Researcher: The target is a bacterial DRTGG domain-containing protein: MKLSEVIDVIDGKVLCCTDLLDKEVKFGFSSDLMSDVLTLRDDDILLITGLANVQSVRTAELSDINAIVLVRNKVATQAMIDMATDADIMIITTKHSMFKASGLLFGKGLSPIY

The starting antibody Fv, with heavy (HC) and light (LC) chains each numbered sequentially, is: VH: QVQLQQSDAELVKPGASVKISCKASGYDFTRNHMHWAKQKPEQGLEWIGYIKPSKGEIKYNEKFKGKATLTADKSSSTAYMQLNSLTSEDSAVYFCKRGFYGHWGQGTTLTVSS VL: DIQMTQSPASLSVSVGETVTITCRASENIKDLLAWYQQKQGKSPQLLVYAADRLQDGVPSRFSGSGSGTQYSLKINSLQSEDFGSYYCQHAGPSSLTFGGGTRLEIK

Modeller: All structures and binding changes here are computed predictions, not measurements.

Researcher: Would swapping the starting design, our first reference, for one with HC R31Q, LC D52S and LC P93Y improve predicted binding?

Modeller: No, a large setback. The design has no reliable pose. Neutral side chains cannot keep the salt bridges from HC R31 to target E61 and LC D52 to target K13, and bulky tyrosine replaces the proline against target D22. Any of these could be responsible.

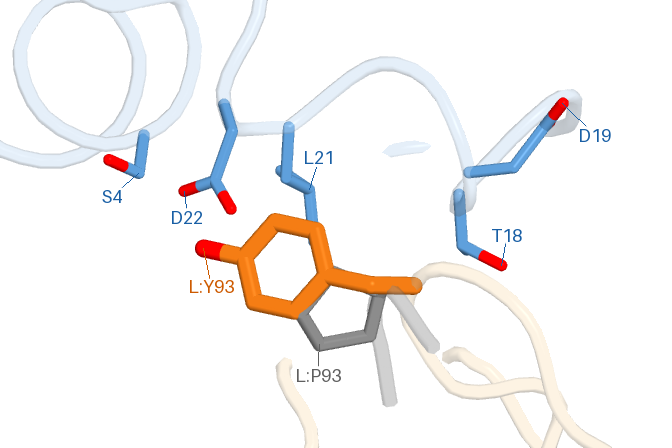
LC P93Y near target T18, D19 and D22, with the old side chain gray, the new orange and target residues blue. Dashes in these pictures mark polar contacts in a single prediction; the text follows the consensus of the predictions, so the two can differ.

Researcher: What's the predicted outcome of HC D28E, LC A50I and LC Q55E?

Modeller: A large reduction, with the pose uncertain. In the reference, HC D28 makes a backbone hydrogen bond with target D86, LC Q55 grazes target Q78, and LC A50 rests against target K13, where isoleucine may be too bulky.

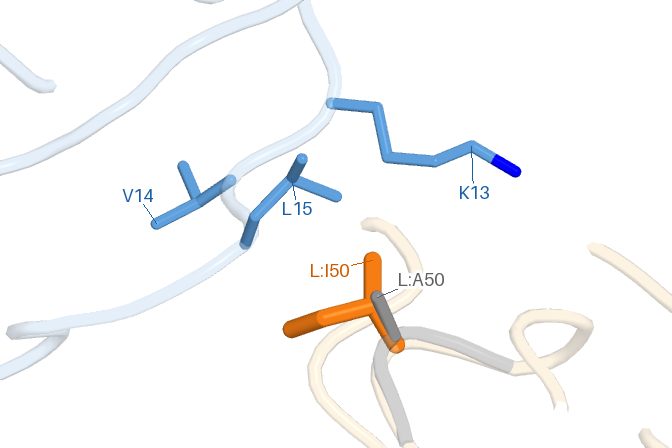
LC A50I overlaid on the reference pose, near target K13, V14 and L15.

Researcher: How do HC D28N, LC Y49E and LC P93D change predicted affinity?

Modeller: They probably lower it greatly, and no dependable pose emerges. Besides altering the D86 contact, they put acids where LC framework residue Y49 meets hydrophobic target I81 and LC P93 meets acidic target D22. Both look like chemical mismatches.

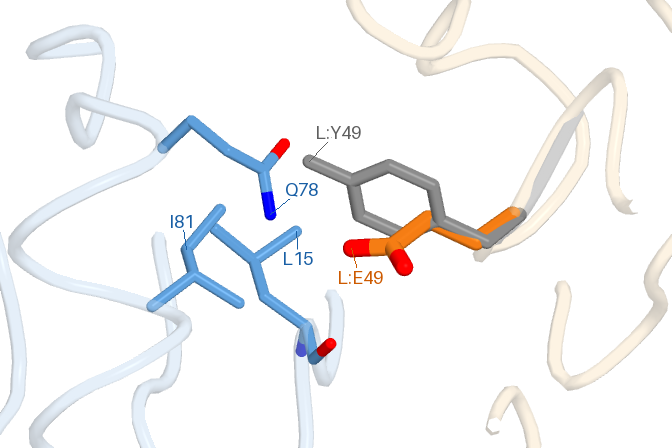
LC Y49E overlaid on the reference pose, near target L15, Q78 and I81.

Researcher: Describe the change in predicted affinity from HC R98K.

Modeller: It holds steady, so we keep the reference. This CDR-H3 arginine forms a salt bridge with target D86, whereas lysine only brushes it. That bridge appears dispensable here.

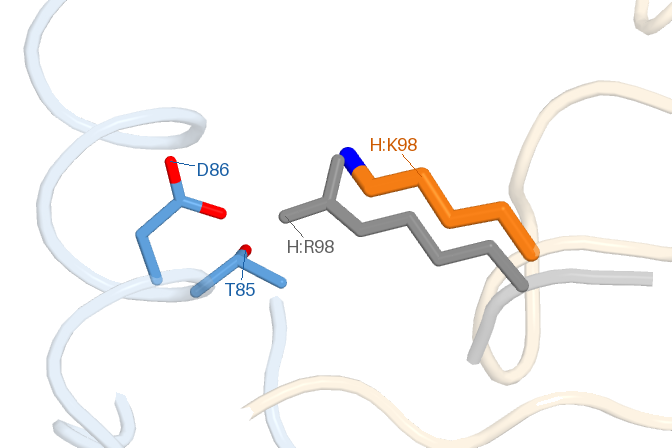
HC R98K near target T85 and D86.

Researcher: What happens to modelled binding with HC Y27A, LC Y49K and LC D56F?

Modeller: It deteriorates sharply, leaving no trustworthy pose. HC Y27 only skims target D86 in the reference, while LC Y49 and D56 lie against target I81 and Q78. Losing the aromatic rings may matter, but the effects cannot be separated.

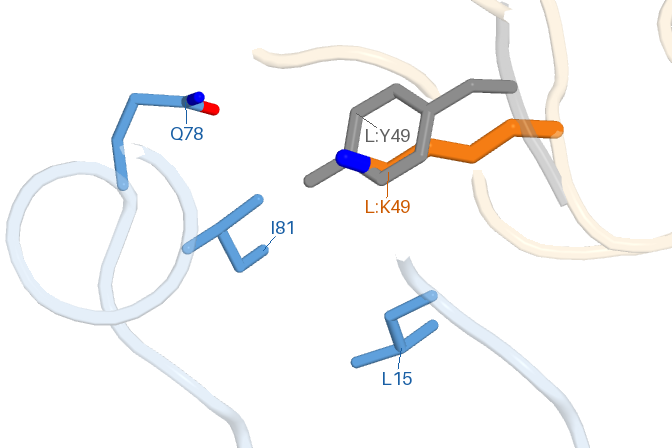
LC Y49K near target L15, Q78 and I81.

Researcher: Up, down or flat: predicted binding after HC Y27H, HC R31G and LC Y49W?

Modeller: Far down, and the pose is unresolved. Glycine cannot bridge to target E61, tryptophan may crowd target I81, and histidine alters a marginal D86 contact.

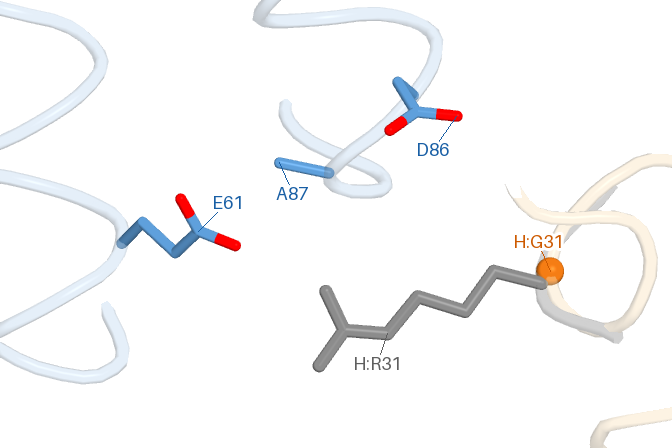
HC R31G overlaid on the reference pose, near target E61, D86 and A87.

Researcher: Would swapping the reference for LC K30S improve predicted binding?

Modeller: No, a large setback. This CDR-L1 lysine pairs with target D8, and with short, uncharged serine the design cannot be placed reliably. As the only replacement, it suggests that this salt bridge anchors the interface.

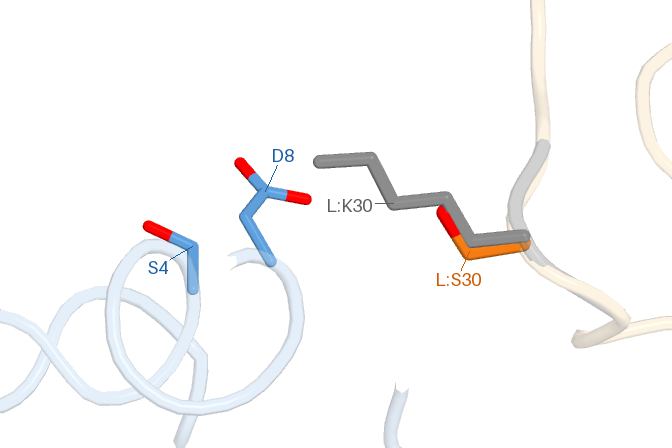
LC K30S overlaid on the reference pose, near target S4 and D8.

Researcher: What's the predicted outcome of HC G99E?

Modeller: An improvement, making this the new reference. The CDR-H3 glycine has no stable contact, whereas glutamate reaches target T85 on a helix. HC R31 also settles against target D86 and hydrogen-bonds to its backbone. These gains seem to outweigh losing the HC D28 bond to D86 and the LC P93 contact with D22.

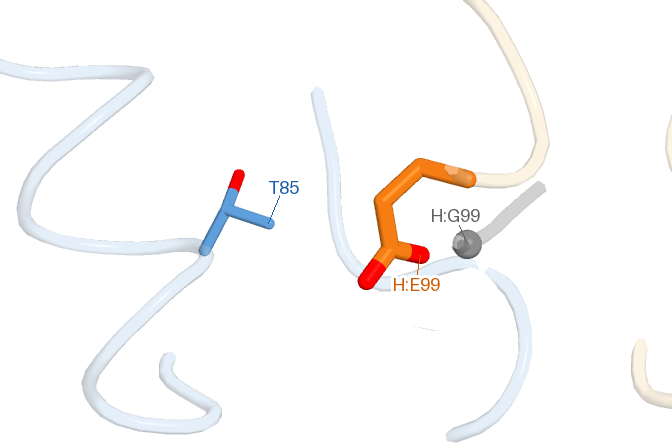
HC G99E near target T85.

Researcher: How do HC K52N, LC L32P and LC D56N change predicted affinity?

Modeller: They probably lower it greatly, with no credible pose. HC K52 pairs with target D88, and LC L32 nestles among target V14, T18 and L21. Losing that charge or that hydrophobic fit seems costlier than altering LC D56, which now just grazes Q78.

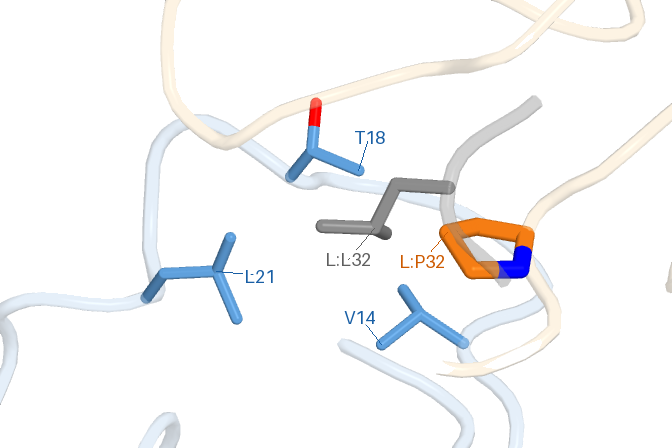
LC L32P near target V14, T18 and L21.

Researcher: Describe the change in predicted affinity from HC F100L, LC D31E and LC G92T.

Modeller: It falls steeply, and the pose is unclear. HC F100 lies against target D19, LC D31 pairs with target K13, and LC G92 skims target T18. Threonine might crowd that helix, but the contacts single out no cause.

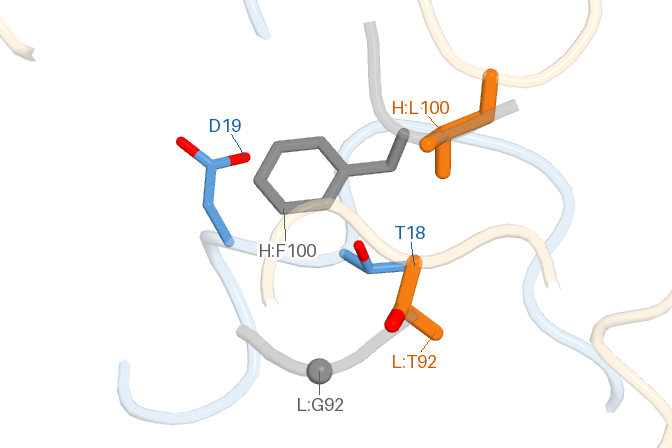
HC F100L and LC G92T near target T18 and D19.

Researcher: What happens to modelled binding with HC K55P, R98Y and F100Y?

Modeller: It deteriorates. Proline loses a faint contact with target D88. HC Y98 grazes only T85, where arginine also brushed D82 and D86, while HC Y100 still meets D19. HC R31 loses its packing against D86, as does LC Y49 against target L15. Removing positive charge near acids may contribute.

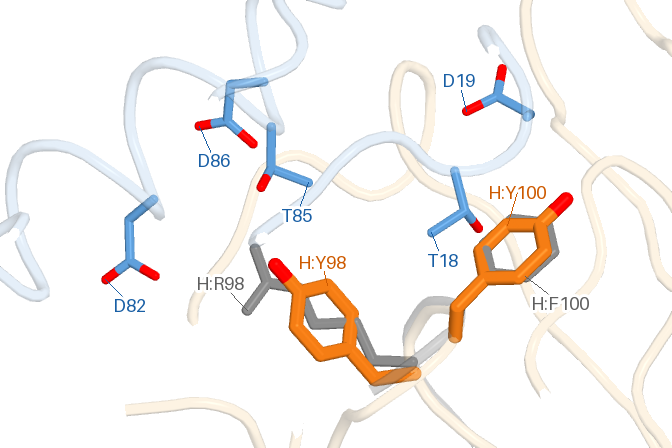
HC R98Y and F100Y near target D19, D82, T85 and D86.

Researcher: Up, down or flat: predicted binding after LC D31S, Y49R and R53Y?

Modeller: Up, and all are carried into the new reference. LC S31 gives up a salt bridge but stays against target K13. LC R49 leaves target I81 and hydrogen-bonds to the backbone of L15. In CDR-L2, Y53 keeps arginine's L15 contact, covers I81 and bonds to the backbone of target A76, plausibly suiting a hydrophobic patch with polar edges. HC Y101 also reaches L15, and LC Q55 bonds to Q78.

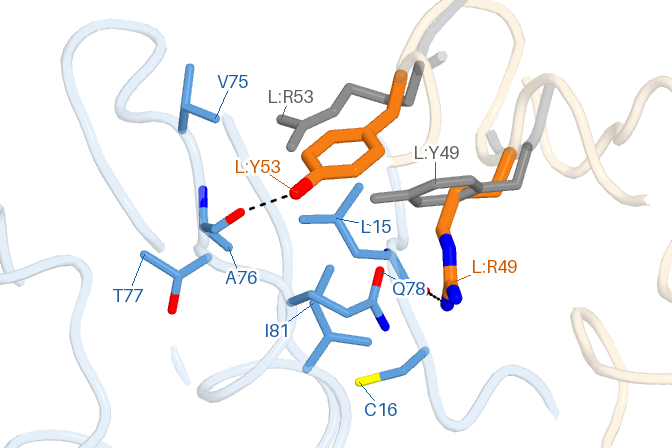
LC R53Y and Y49R near target L15, A76, Q78 and I81.

Researcher: Would swapping the reference for HC H33K, LC L32V and LC Y53A improve predicted binding?

Modeller: No, a large setback. HC K33 adds a salt bridge to target D19, which histidine simply lay against. But LC V32 keeps only T18, losing V14 and L21, and LC A53 loses tyrosine's contacts altogether. The lost hydrophobic coverage probably outweighs the new charge pair.

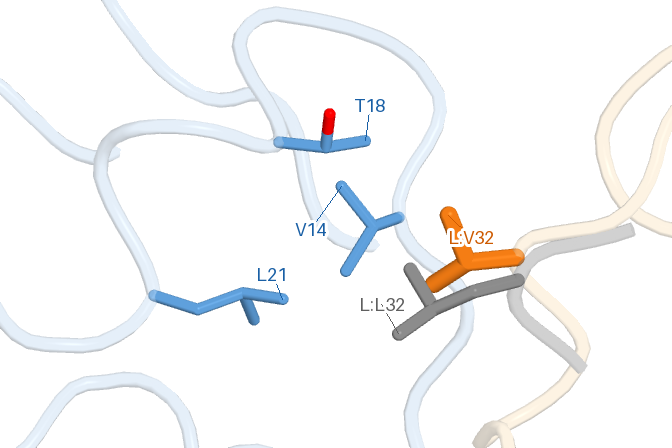
LC L32V near target V14, T18 and L21.

Researcher: What's the predicted outcome of HC N32Y, R98K and Y101I?

Modeller: A large reduction. HC Y32 keeps asparagine's hydrogen bond to target D86 and adds contacts with its backbone and T85. However, HC K98 loses the D86 salt bridge present in this reference, HC I101 leaves target L15 and T18, and HC R31 parts from E61. R98K alone was neutral earlier, which casts suspicion on the other replacements.

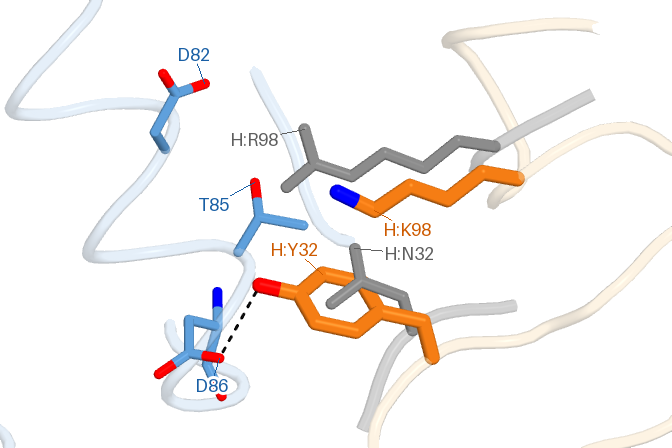
HC N32Y and R98K near target D82, T85 and D86.

Researcher: How do HC F100I, LC S31E and LC D52E change predicted affinity?

Modeller: They probably lower it greatly. LC E31 gains a salt bridge to target K13, but LC E52 loses the one aspartate made, and LC Y53 slips off A76 and I81. HC I100 leaves D19 and only brushes T18. The longer acids may displace CDR-L2.

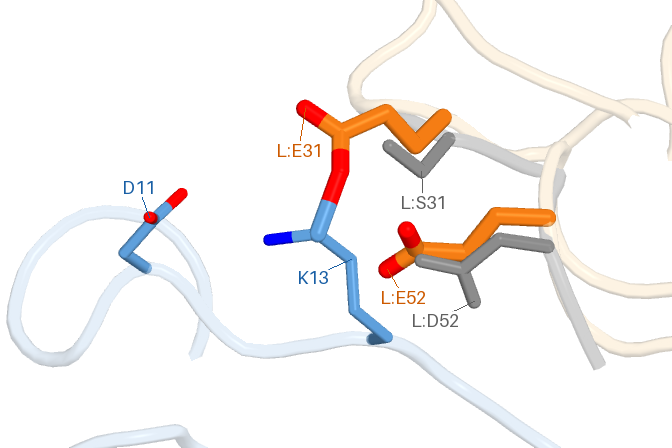
LC S31E and D52E near target D11 and K13.

Researcher: Describe the change in predicted affinity from LC R49Y.

Modeller: It holds steady, and we keep arginine. Tyrosine loses the bond to target L15's backbone but covers L15 and I81, while LC Y53 shifts from A76 and I81 to target K13 and T93. The earlier gain therefore probably owes more to LC R53Y or D31S than to Y49R.

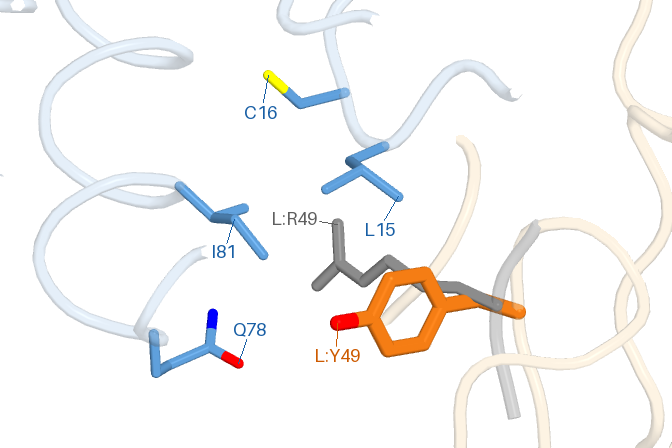
LC R49Y near target L15, Q78 and I81.

Researcher: What happens to modelled binding with HC M34L, P53L and F100A?

Modeller: It improves, and all are kept. HC positions 34 and 53 have no lasting target contact before or after. HC A100 gives up phenylalanine's contact with target D19 and just skims T18, while HC H33 gains a hydrogen bond and HC K52 a salt bridge to D19. HC N32 switches from D86 to T85's backbone, and HC E99 leaves T85. Removing the ring may open D19 to polar partners, though the leucines could also reshape the loops.

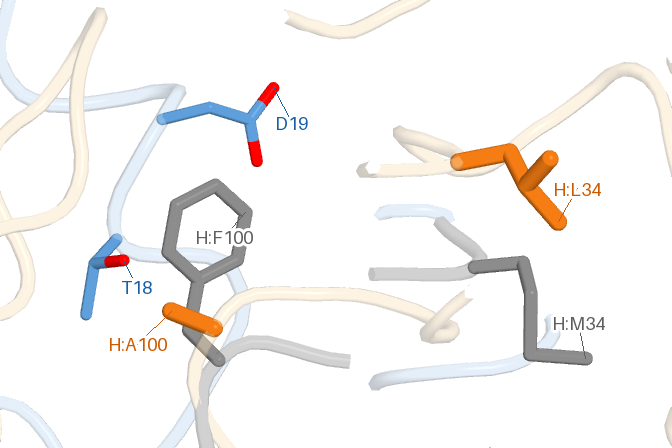
HC F100A and M34L near target T18 and D19.

Researcher: Which design is best overall?

Modeller: This last one, with a confidently modelled interface and far better predicted binding than the start. It carries HC M34L, P53L, G99E and F100A, plus LC D31S, Y49R and R53Y: VH: QVQLQQSDAELVKPGASVKISCKASGYDFTRNHLHWAKQKPEQGLEWIGYIKLSKGEIKYNEKFKGKATLTADKSSSTAYMQLNSLTSEDSAVYFCKREAYGHWGQGTTLTVSS VL: DIQMTQSPASLSVSVGETVTITCRASENIKSLLAWYQQKQGKSPQLLVRAADYLQDGVPSRFSGSGSGTQYSLKINSLQSEDFGSYYCQHAGPSSLTFGGGTRLEIK

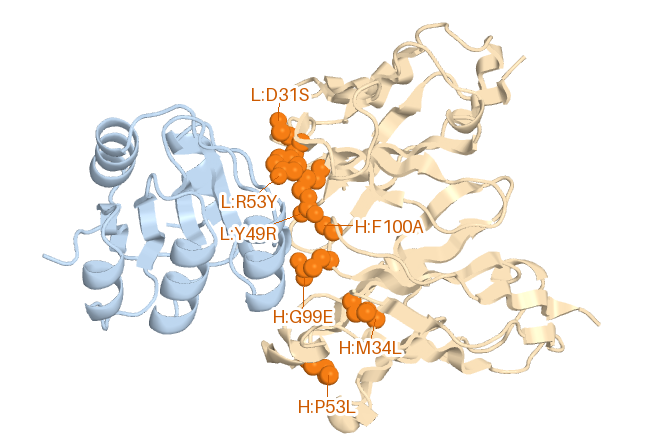
The whole final complex, with the target pale blue, the binder pale orange and changed side chains as orange spheres.

Researcher: What does this target want from a binder?

Modeller: The predictions favor positive charges facing its acids: LC K30 at D8, the best-isolated case, HC R31 at E61, and HC K52 at D19 and D88. HC R98 pairs with D86 but tolerated lysine in the starting design. Target K13 suits a short acid at LC 52, with small neighbors at LC 31 and 50.

They also favor hydrophobic coverage: LC L32 over V14, T18 and L21, HC Y101 over L15 and T18, and LC Y53 over I81, its hydroxyl well suited to the nearby backbone. LC 49 accepts arginine or tyrosine. Around D19, the best design combines polar HC H33 with a small residue at HC 100. HC G99E helped when introduced, though that glutamate ends up near like-charged D19.

Avoid removing LC K30's charge and, more tentatively since those replacements came in groups, shrinking the hydrophobic anchors, lengthening the acid at LC 52, or gaining a salt bridge at the cost of existing packing.